Designing a minibinder against an OsmC-like protein

The target is an OsmC-like protein from Eubacteriales, possibly one domain of a longer chain. The site is a mostly helical stretch toward its C-terminus, where nonpolar and charged side chains lie side by side.

Target sequence: MVPEETCIVAEGLMFRLDYYLRPRKQRDYEVEVIKTSMVGPQERAKFCLPTCSQEKAKEIVKILAKCSVTPACLDDVMCEVEVLYLS

Starting minibinder, 72 residues: SEAESEREEALREARIAIKAAASKGSRSKEEALREIEDVKDIVLAEVEEPDEEFRRDVEILVEAGIEKVRRQ

Folding the sequences together gives this model.
Amino acid sequence: MVPEETCIVAEGLMFRLDYYLRPRKQRDYEVEVIKTSMVGPQERAKFCLPTCSQEKAKEIVKILAKCSVTPACLDDVMCEVEVLYLS
Amino acid sequence: SEAESEREEALREARIAIKAAASKGSRSKEEALREIEDVKDIVLAEVEEPDEEFRRDVEILVEAGIEKVRRQ
Repeated sequence: MVPEETCIVAEGLMFRLDYYLRPRKQRDYEVEVIKTSMVGPQERAKFCLPTCSQEKAKEIVKILAKCSVTPACLDDVMCEVEVLYLS
Repeated sequence: SEAESEREEALREARIAIKAAASKGSRSKEEALREIEDVKDIVLAEVEEPDEEFRRDVEILVEAGIEKVRRQ
């Protein structure tokens, strides 16, 4: 069975944020945040979630989108997310 | 209770939003501080039954985030 890719969009006045959740081997998930603006290059960042359920991974991506987490702050934010949601 | 769970989730979201605002290196300190203050209003509006403990917890998170930005 081919794993599915999930995408959530957060759109503001100056840029668009796309949040991808991609399954990886051993039930890990990869989160990618892509920022697209009217000017300048796209910004991207990835974070590998430790083994967790797909439901938990989707919950985390929704929170990142709700809080408008950008590629520039993804690593710092994920430190907090790990404490709060991944025990 | 459902009200307690709602408040706890709102606090977790506030911590994440404040971290994001404080961590963005391309914005001014003034913009970061404004975003952190906005978190207070957003979180208080999300919860139907904010009690005094919740309001105090939100204030503490916001004040800590503001102080962190000011020290950068």

All structures and binding effects described here are computed, with nothing measured.

The starting binder meets the site mainly through its first helix. Every substitution is in the binder, and each variant is built on the running best and compared with it.

The first variant is p.Arg12Leu/p.Ser23Ala. Both positions are in the first helix, where Arg12 lies against target Leu84 and Tyr85, and Ser23 against target Cys73. The pair is predicted to impair binding and is dropped. Leu12 keeps only target Tyr85, Ala23 hardly reaches target Cys73, and binder Glu9 loses its hydrogen bond to target Tyr85. These losses may outweigh packing gained nearby, but neither substitution can be singled out.

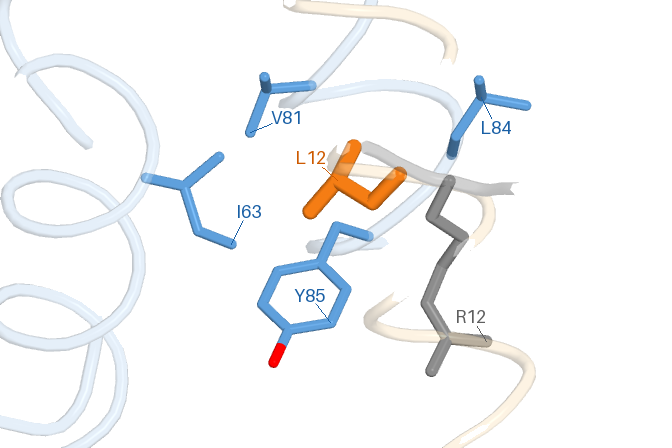
Binder p.Arg12Leu is shown with the old side chain gray, the new one orange, and target Ile63, Val81, Leu84 and Tyr85 blue. Dashes in these pictures mark polar contacts in a single prediction; some don't hold up in repeat predictions, and the text doesn't count them.

In p.Lys19Ala/p.Gly25Pro/p.Lys68Arg, first-helix Lys19 starts against target Asp76 and Val77, while loop Gly25 and third-helix Lys68 have no lasting target contact. Predicted binding is weaker, so the starting design stays. Pro25 meets target Ala72, but Ala19 and Arg68 only graze the target. Losing the lysine's packing may cost more than the proline adds in this setting.

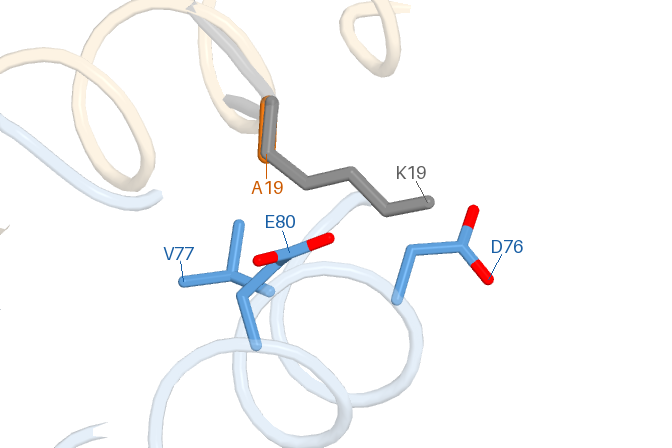
Binder p.Lys19Ala appears beside target Asp76, Val77 and Glu80.

The variant p.Arg12Leu/p.Arg15Ile/p.Lys68Arg combines two earlier substitutions with one at first-helix Arg15, which forms a salt bridge with target Glu80 and touches target Leu84. It outperforms the start in silico and becomes the running best. The pose shifts: Leu12 nestles among target Ile60, Ile63, Val81 and Tyr85, Ile15 covers target Glu80, Val81 and Leu84, and Arg68 takes over the salt bridge. Branched nonpolar side chains probably suit this greasy surface better than arginines, although the gain belongs to the three substitutions together.

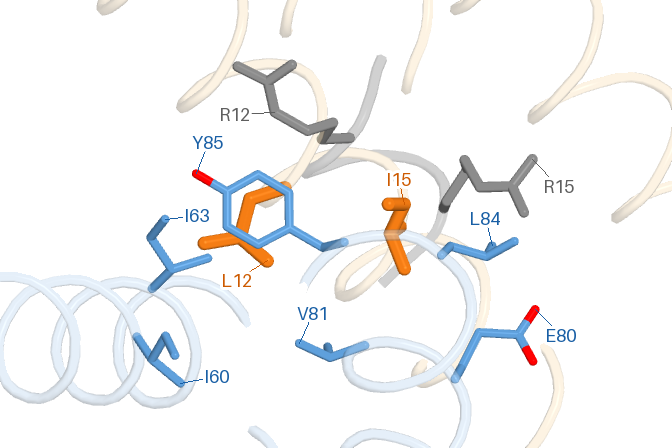
Binder p.Arg12Leu/p.Arg15Ile is drawn with target Ile60, Ile63, Glu80, Val81, Leu84 and Tyr85.

Next is p.Glu8Lys/p.Ile16Val/p.Lys24His. In the first helix, Glu8 brushes target Tyr85 and Ile16 sits among target Ile63, Leu64, Cys67, Val77 and Val81; loop Lys24 skims target Cys67, Ser68 and Cys73. Predicted binding is far weaker, and the variant is discarded. No reliable pose emerges. Valine may underfill the space around position 16, though the other substitutions could also contribute.

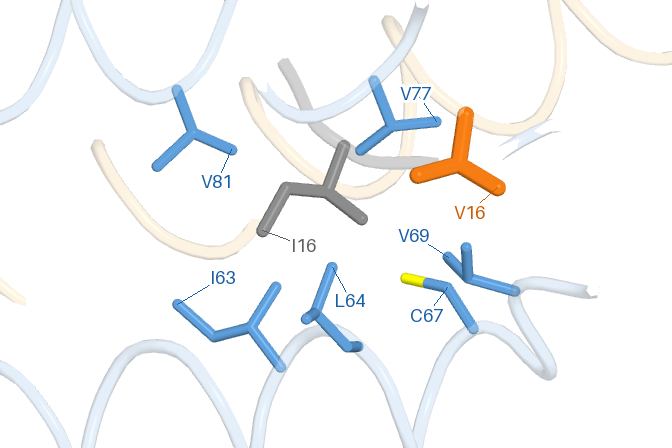
Binder p.Ile16Val is shown with target Ile63, Leu64, Cys67, Val69, Val77 and Val81.

The variant p.Lys24Ala/p.Gly25Pro alters the loop after the first helix, where Lys24 touches the target lightly and Gly25 has no regular partner. It is predicted to improve binding, and both substitutions are carried forward. Each new residue merely brushes target Cys73, so contacts explain little. Proline in place of flexible glycine may steady the loop.

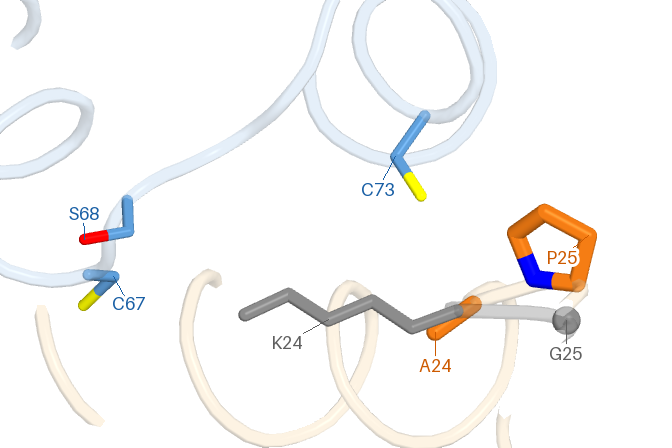
Binder p.Lys24Ala/p.Gly25Pro appears near target Cys67, Ser68 and Cys73.

On its own, p.Ser23Ala removes the hydroxyl from a residue resting on target Cys73. It underperforms in silico, and serine stays. Alanine still touches that cysteine, which suggests that the hydroxyl itself is useful at this partly polar edge.

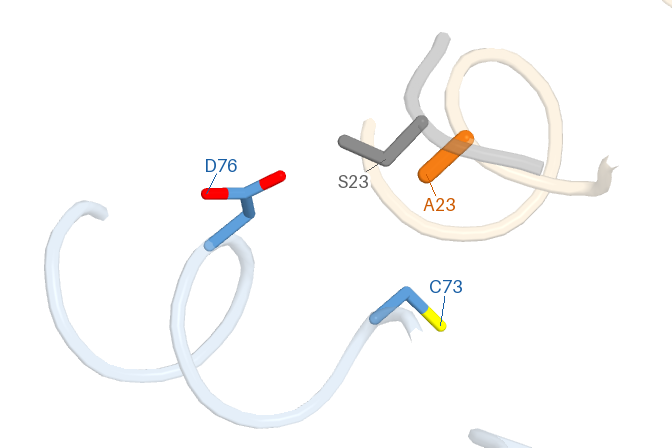
Binder p.Ser23Ala is drawn beside target Cys73 and Asp76.

With p.Leu12Lys/p.Ile15Arg/p.Lys19Ala, three interface residues change. Leu12 and Ile15 cover the patch around target Val81, and Lys19 lies along target Asp76, Val77 and Glu80. The combination is predicted to impair binding greatly and is set aside. Lys12 reaches only target Leu84 and Tyr85, Arg15 keeps only target Leu84, and Ala19 makes faint contact. Binder Ile16 also loses target Leu64 and Val77. The charged replacements probably resist burial in the nonpolar patch.

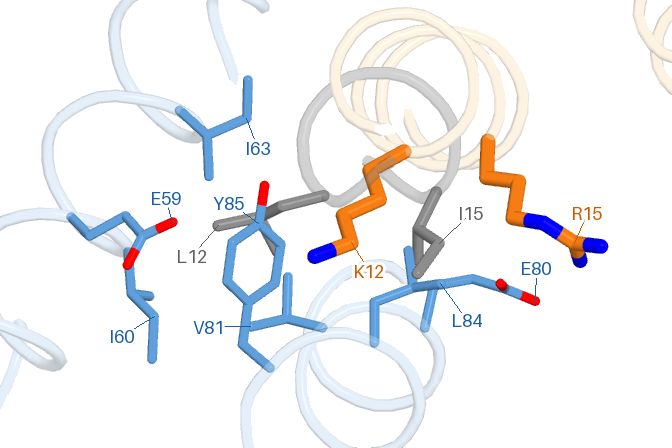
Binder p.Leu12Lys/p.Ile15Arg is shown with target Glu59, Ile60, Ile63, Glu80, Val81, Leu84 and Tyr85.

In p.Glu13Asp/p.Ile16Met, first-helix Glu13 starts against target Ile63 and in a salt bridge with target Lys66, while Ile16 fills the middle of the site. The variant underperforms by a wide margin in silico and is not kept. Its placement is too uncertain to assign contacts. A shorter acid and a longer, more flexible nonpolar side chain could each disturb the fit.

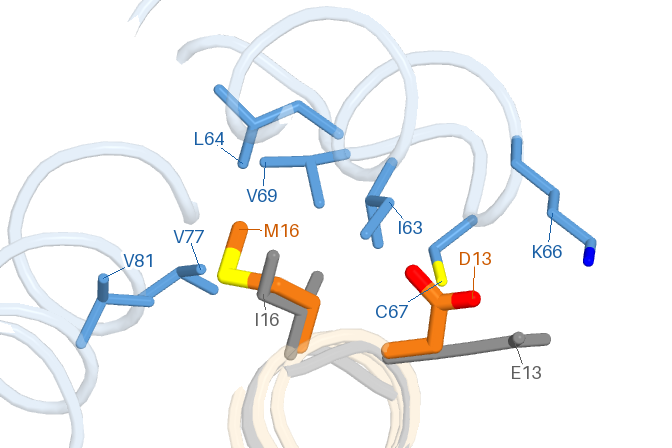
Binder p.Glu13Asp/p.Ile16Met is laid onto the earlier pose beside target Ile63, Leu64, Lys66, Cys67, Val69, Val77 and Val81.

The substitution p.Leu61Ala trims a third-helix residue that only just reaches target Leu84. Predicted binding is much weaker, so leucine remains. Ala61 has no stable target contact, binder Ser23 leaves target Cys73, and binder Arg68 switches its salt bridge from target Glu80 to Asp76. Leu61 may therefore support the helix arrangement that positions other residues.

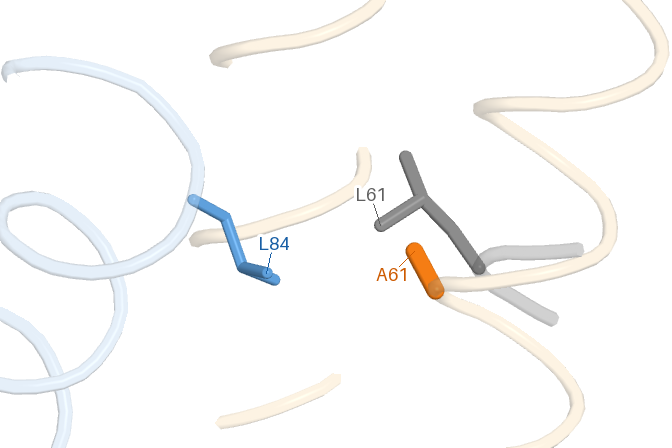
Binder p.Leu61Ala appears with target Leu84.

Tried alone, p.Lys19Ala shortens the side chain lying across target Asp76, Val77 and Glu80. Predicted binding is stronger, making this the running best. Ala19 fits against target Val77 and Glu80, while binder Ser23 gains target Asp76 and binder Pro25 gains target Ala72. The small side chain plausibly lets this end of the helix settle closer. The same substitution appears in two losing variants above, so a combination's result need not hold for each of its parts.

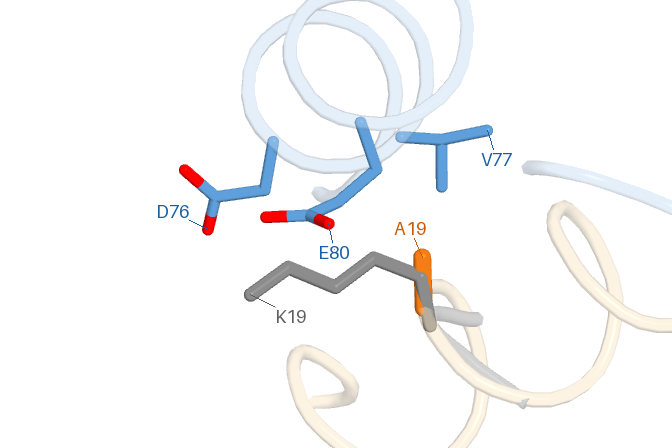
Binder p.Lys19Ala is drawn against target Asp76, Val77 and Glu80.

The next variant is p.Glu9Leu/p.Leu12Arg/p.Ala24Lys. First-helix Glu9 pairs with target Lys62 and touches target Ile63, close to the like charge of target Glu59. Leu12 occupies its nonpolar patch, and Ala24 grazes target Cys73. The variant is predicted to impair binding severely and is dropped. It yields no dependable pose; losing a salt bridge and putting charge at position 12 are both plausible causes.

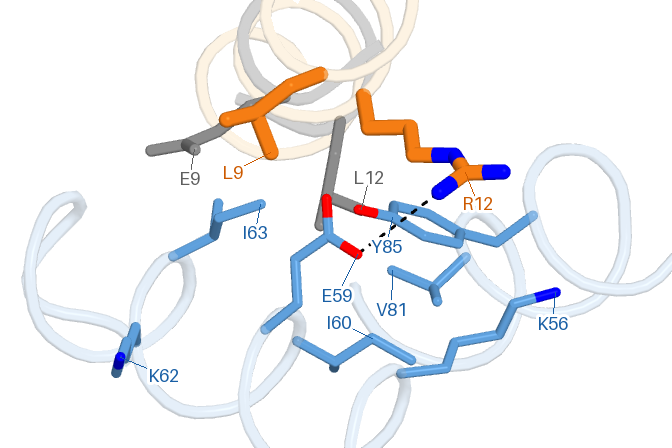
Binder p.Glu9Leu/p.Leu12Arg is shown with target Lys56, Glu59, Ile60, Lys62, Ile63, Val81 and Tyr85.

In p.Glu48Lys/p.Glu52Pro, neither loop Glu48 nor third-helix Glu52 begins with a persistent target contact. Predicted binding is essentially unchanged, and the running best stands. The replacements also stay clear of the target, which probably explains the indifference.

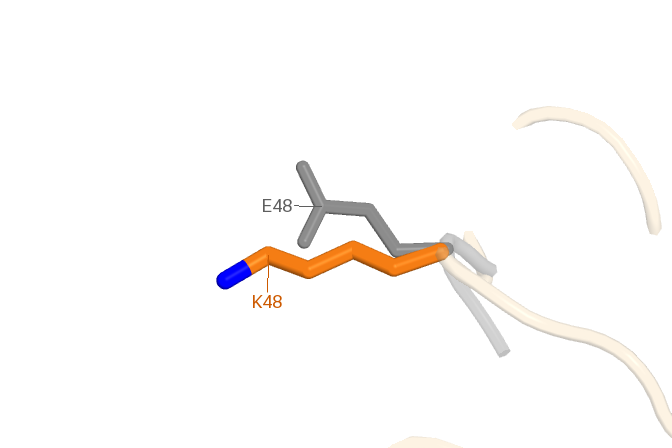
Binder p.Glu48Lys is shown with no target residue near enough to draw.

The variant p.Glu8Arg/p.Leu12Lys/p.Ala19Leu changes Glu8 at the fringe of target Tyr85, Leu12 in the patch around target Ile60 and Ile63, and Ala19 against target Val77 and Glu80. It underperforms heavily in silico and is rejected. The binder cannot be placed with confidence. Charge at position 12 is again a suspect, and leucine may crowd position 19.

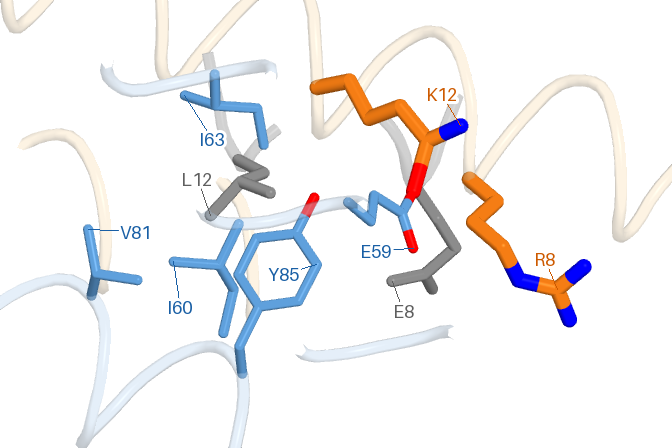
Binder p.Glu8Arg/p.Leu12Lys appears with target Glu59, Ile60, Ile63, Val81 and Tyr85.

By itself, p.Glu13Asp shortens the acid that touches target Ile63 and pairs with target Lys66. It is predicted to impair binding, so glutamate is retained. Asp13 keeps both interactions, leaving the decline unexplained by contacts. Glutamate's extra reach may allow a better geometry.

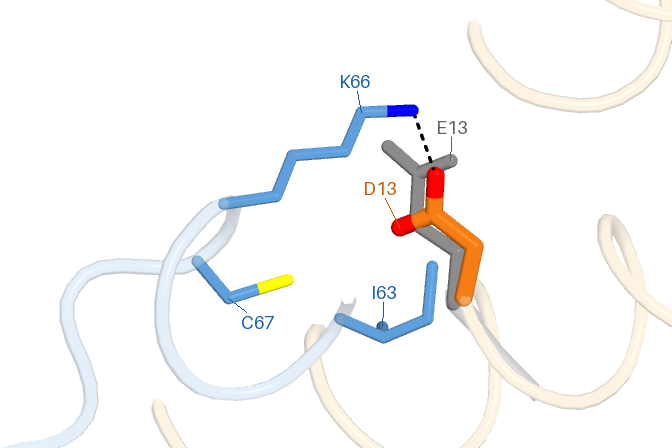
Binder p.Glu13Asp is drawn beside target Ile63, Lys66 and Cys67.

The substitution p.Asp51Thr affects a loop residue with no consistent target partner. The variant performs about as well as the running best in silico and is not adopted. Thr51 likewise stays off the interface, where its chemistry seems to matter little.

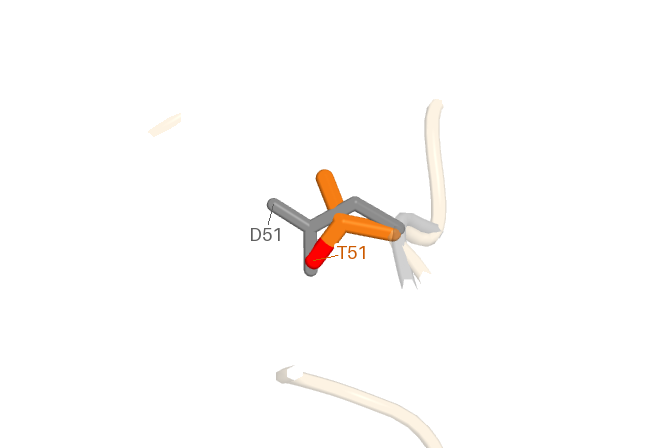
Binder p.Asp51Thr appears with no target residue in drawing range.

In p.Ala22Val/p.Val39Ala, a first-helix residue grows and a second-helix residue shrinks, neither having a steady hold on the target. Predicted binding stays about level, and the running best is kept. Neither replacement engages the target, and the binder appears to tolerate the pair.

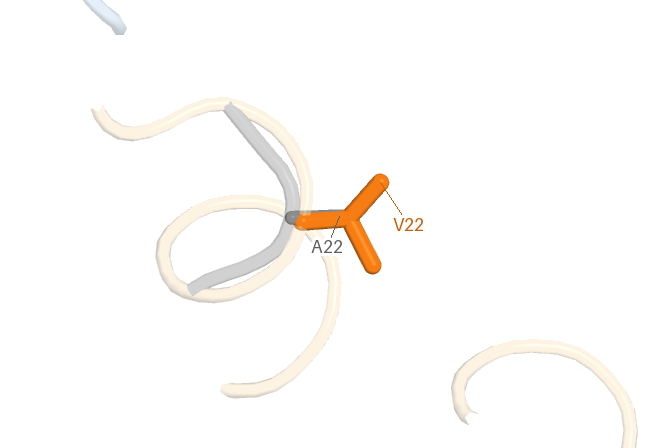
Binder p.Ala22Val is drawn with no target residue close by.

The variant p.Leu12Ala/p.Glu46Lys replaces Leu12, which contacts target Glu59, Ile60, Ile63, Val81 and Tyr85, and second-helix Glu46, which forms a salt bridge with target Lys66. Predicted binding is far weaker, and both substitutions are discarded. No trustworthy pose results. Alanine probably leaves the patch uncovered and Lys46 may repel target Lys66, but the two effects cannot be separated.

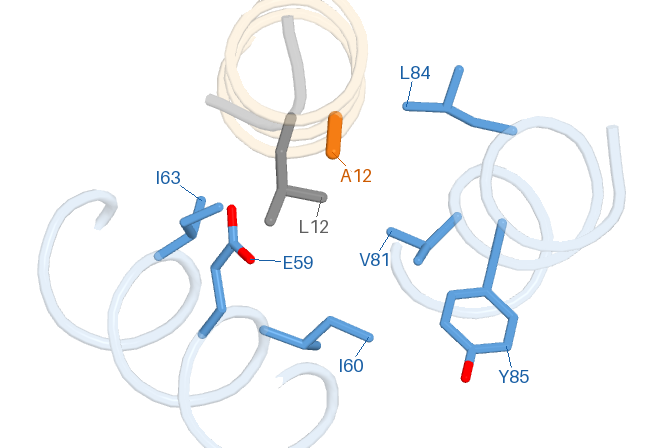
Binder p.Leu12Ala is shown with target Glu59, Ile60, Ile63, Val81, Leu84 and Tyr85.

With p.Ile16Glu, an acid replaces the residue surrounded by target Ile63, Leu64, Cys67, Val77 and Val81. This is predicted to impair binding sharply, and isoleucine stays. The binder takes a different pose, with Glu16 against the like-charged target Glu80. The cost of burying a carboxylate among nonpolar residues likely drives it from the original site.

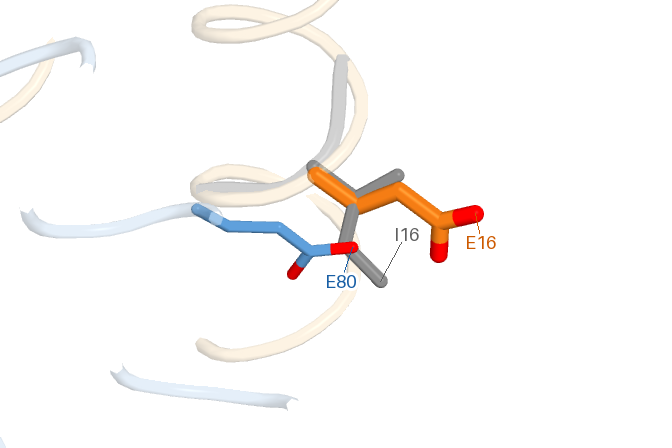
Binder p.Ile16Glu is shown near target Glu80, with the old binder laid onto the new pose.

The best design overall carries p.Arg12Leu/p.Arg15Ile/p.Lys19Ala/p.Lys24Ala/p.Gly25Pro/p.Lys68Arg. Its predicted binding is far stronger than the starting design's, and its interface is modelled with confidence.

Final sequence: SEAESEREEALLEAIIAIAAAASAPSRSKEEALREIEDVKDIVLAEVEEPDEEFRRDVEILVEAGIERVRRQ

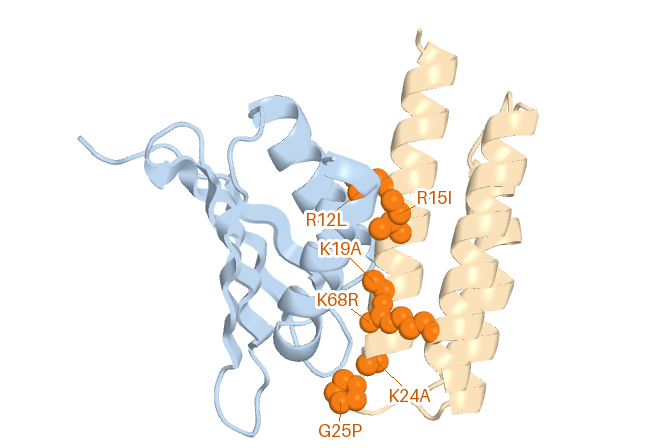
The whole final complex shows the target in pale blue, the binder in pale orange, and side chains that differ from the start as orange spheres.

The predictions favor a binder helix with a nonpolar center: Leu12, Ile15 and Ile16 covering target Ile60, Ile63, Leu64, Cys67, Val77, Val81, Leu84 and Tyr85. Farther along, they favor a small Ala19, a Ser23 that hydrogen-bonds to target Asp76 in the final model, and the Ala24 and Pro25 loop pair near target Ala72 and Cys73.

Around that center, the favored design matches charges, with binder Glu9 facing target Lys62, binder Glu13 and Glu46 facing target Lys66, and binder Arg68 facing target Glu80. Of these, only position 13 is tested alone, and it prefers glutamate to aspartate. The predictions also argue against an acid at binder position 16 and alanine at 23 or 61, even though Leu61 scarcely meets the target. With evidence only from combined substitutions, they disfavor positive charge at 12 or 15, alanine at 12, and valine or methionine at 16.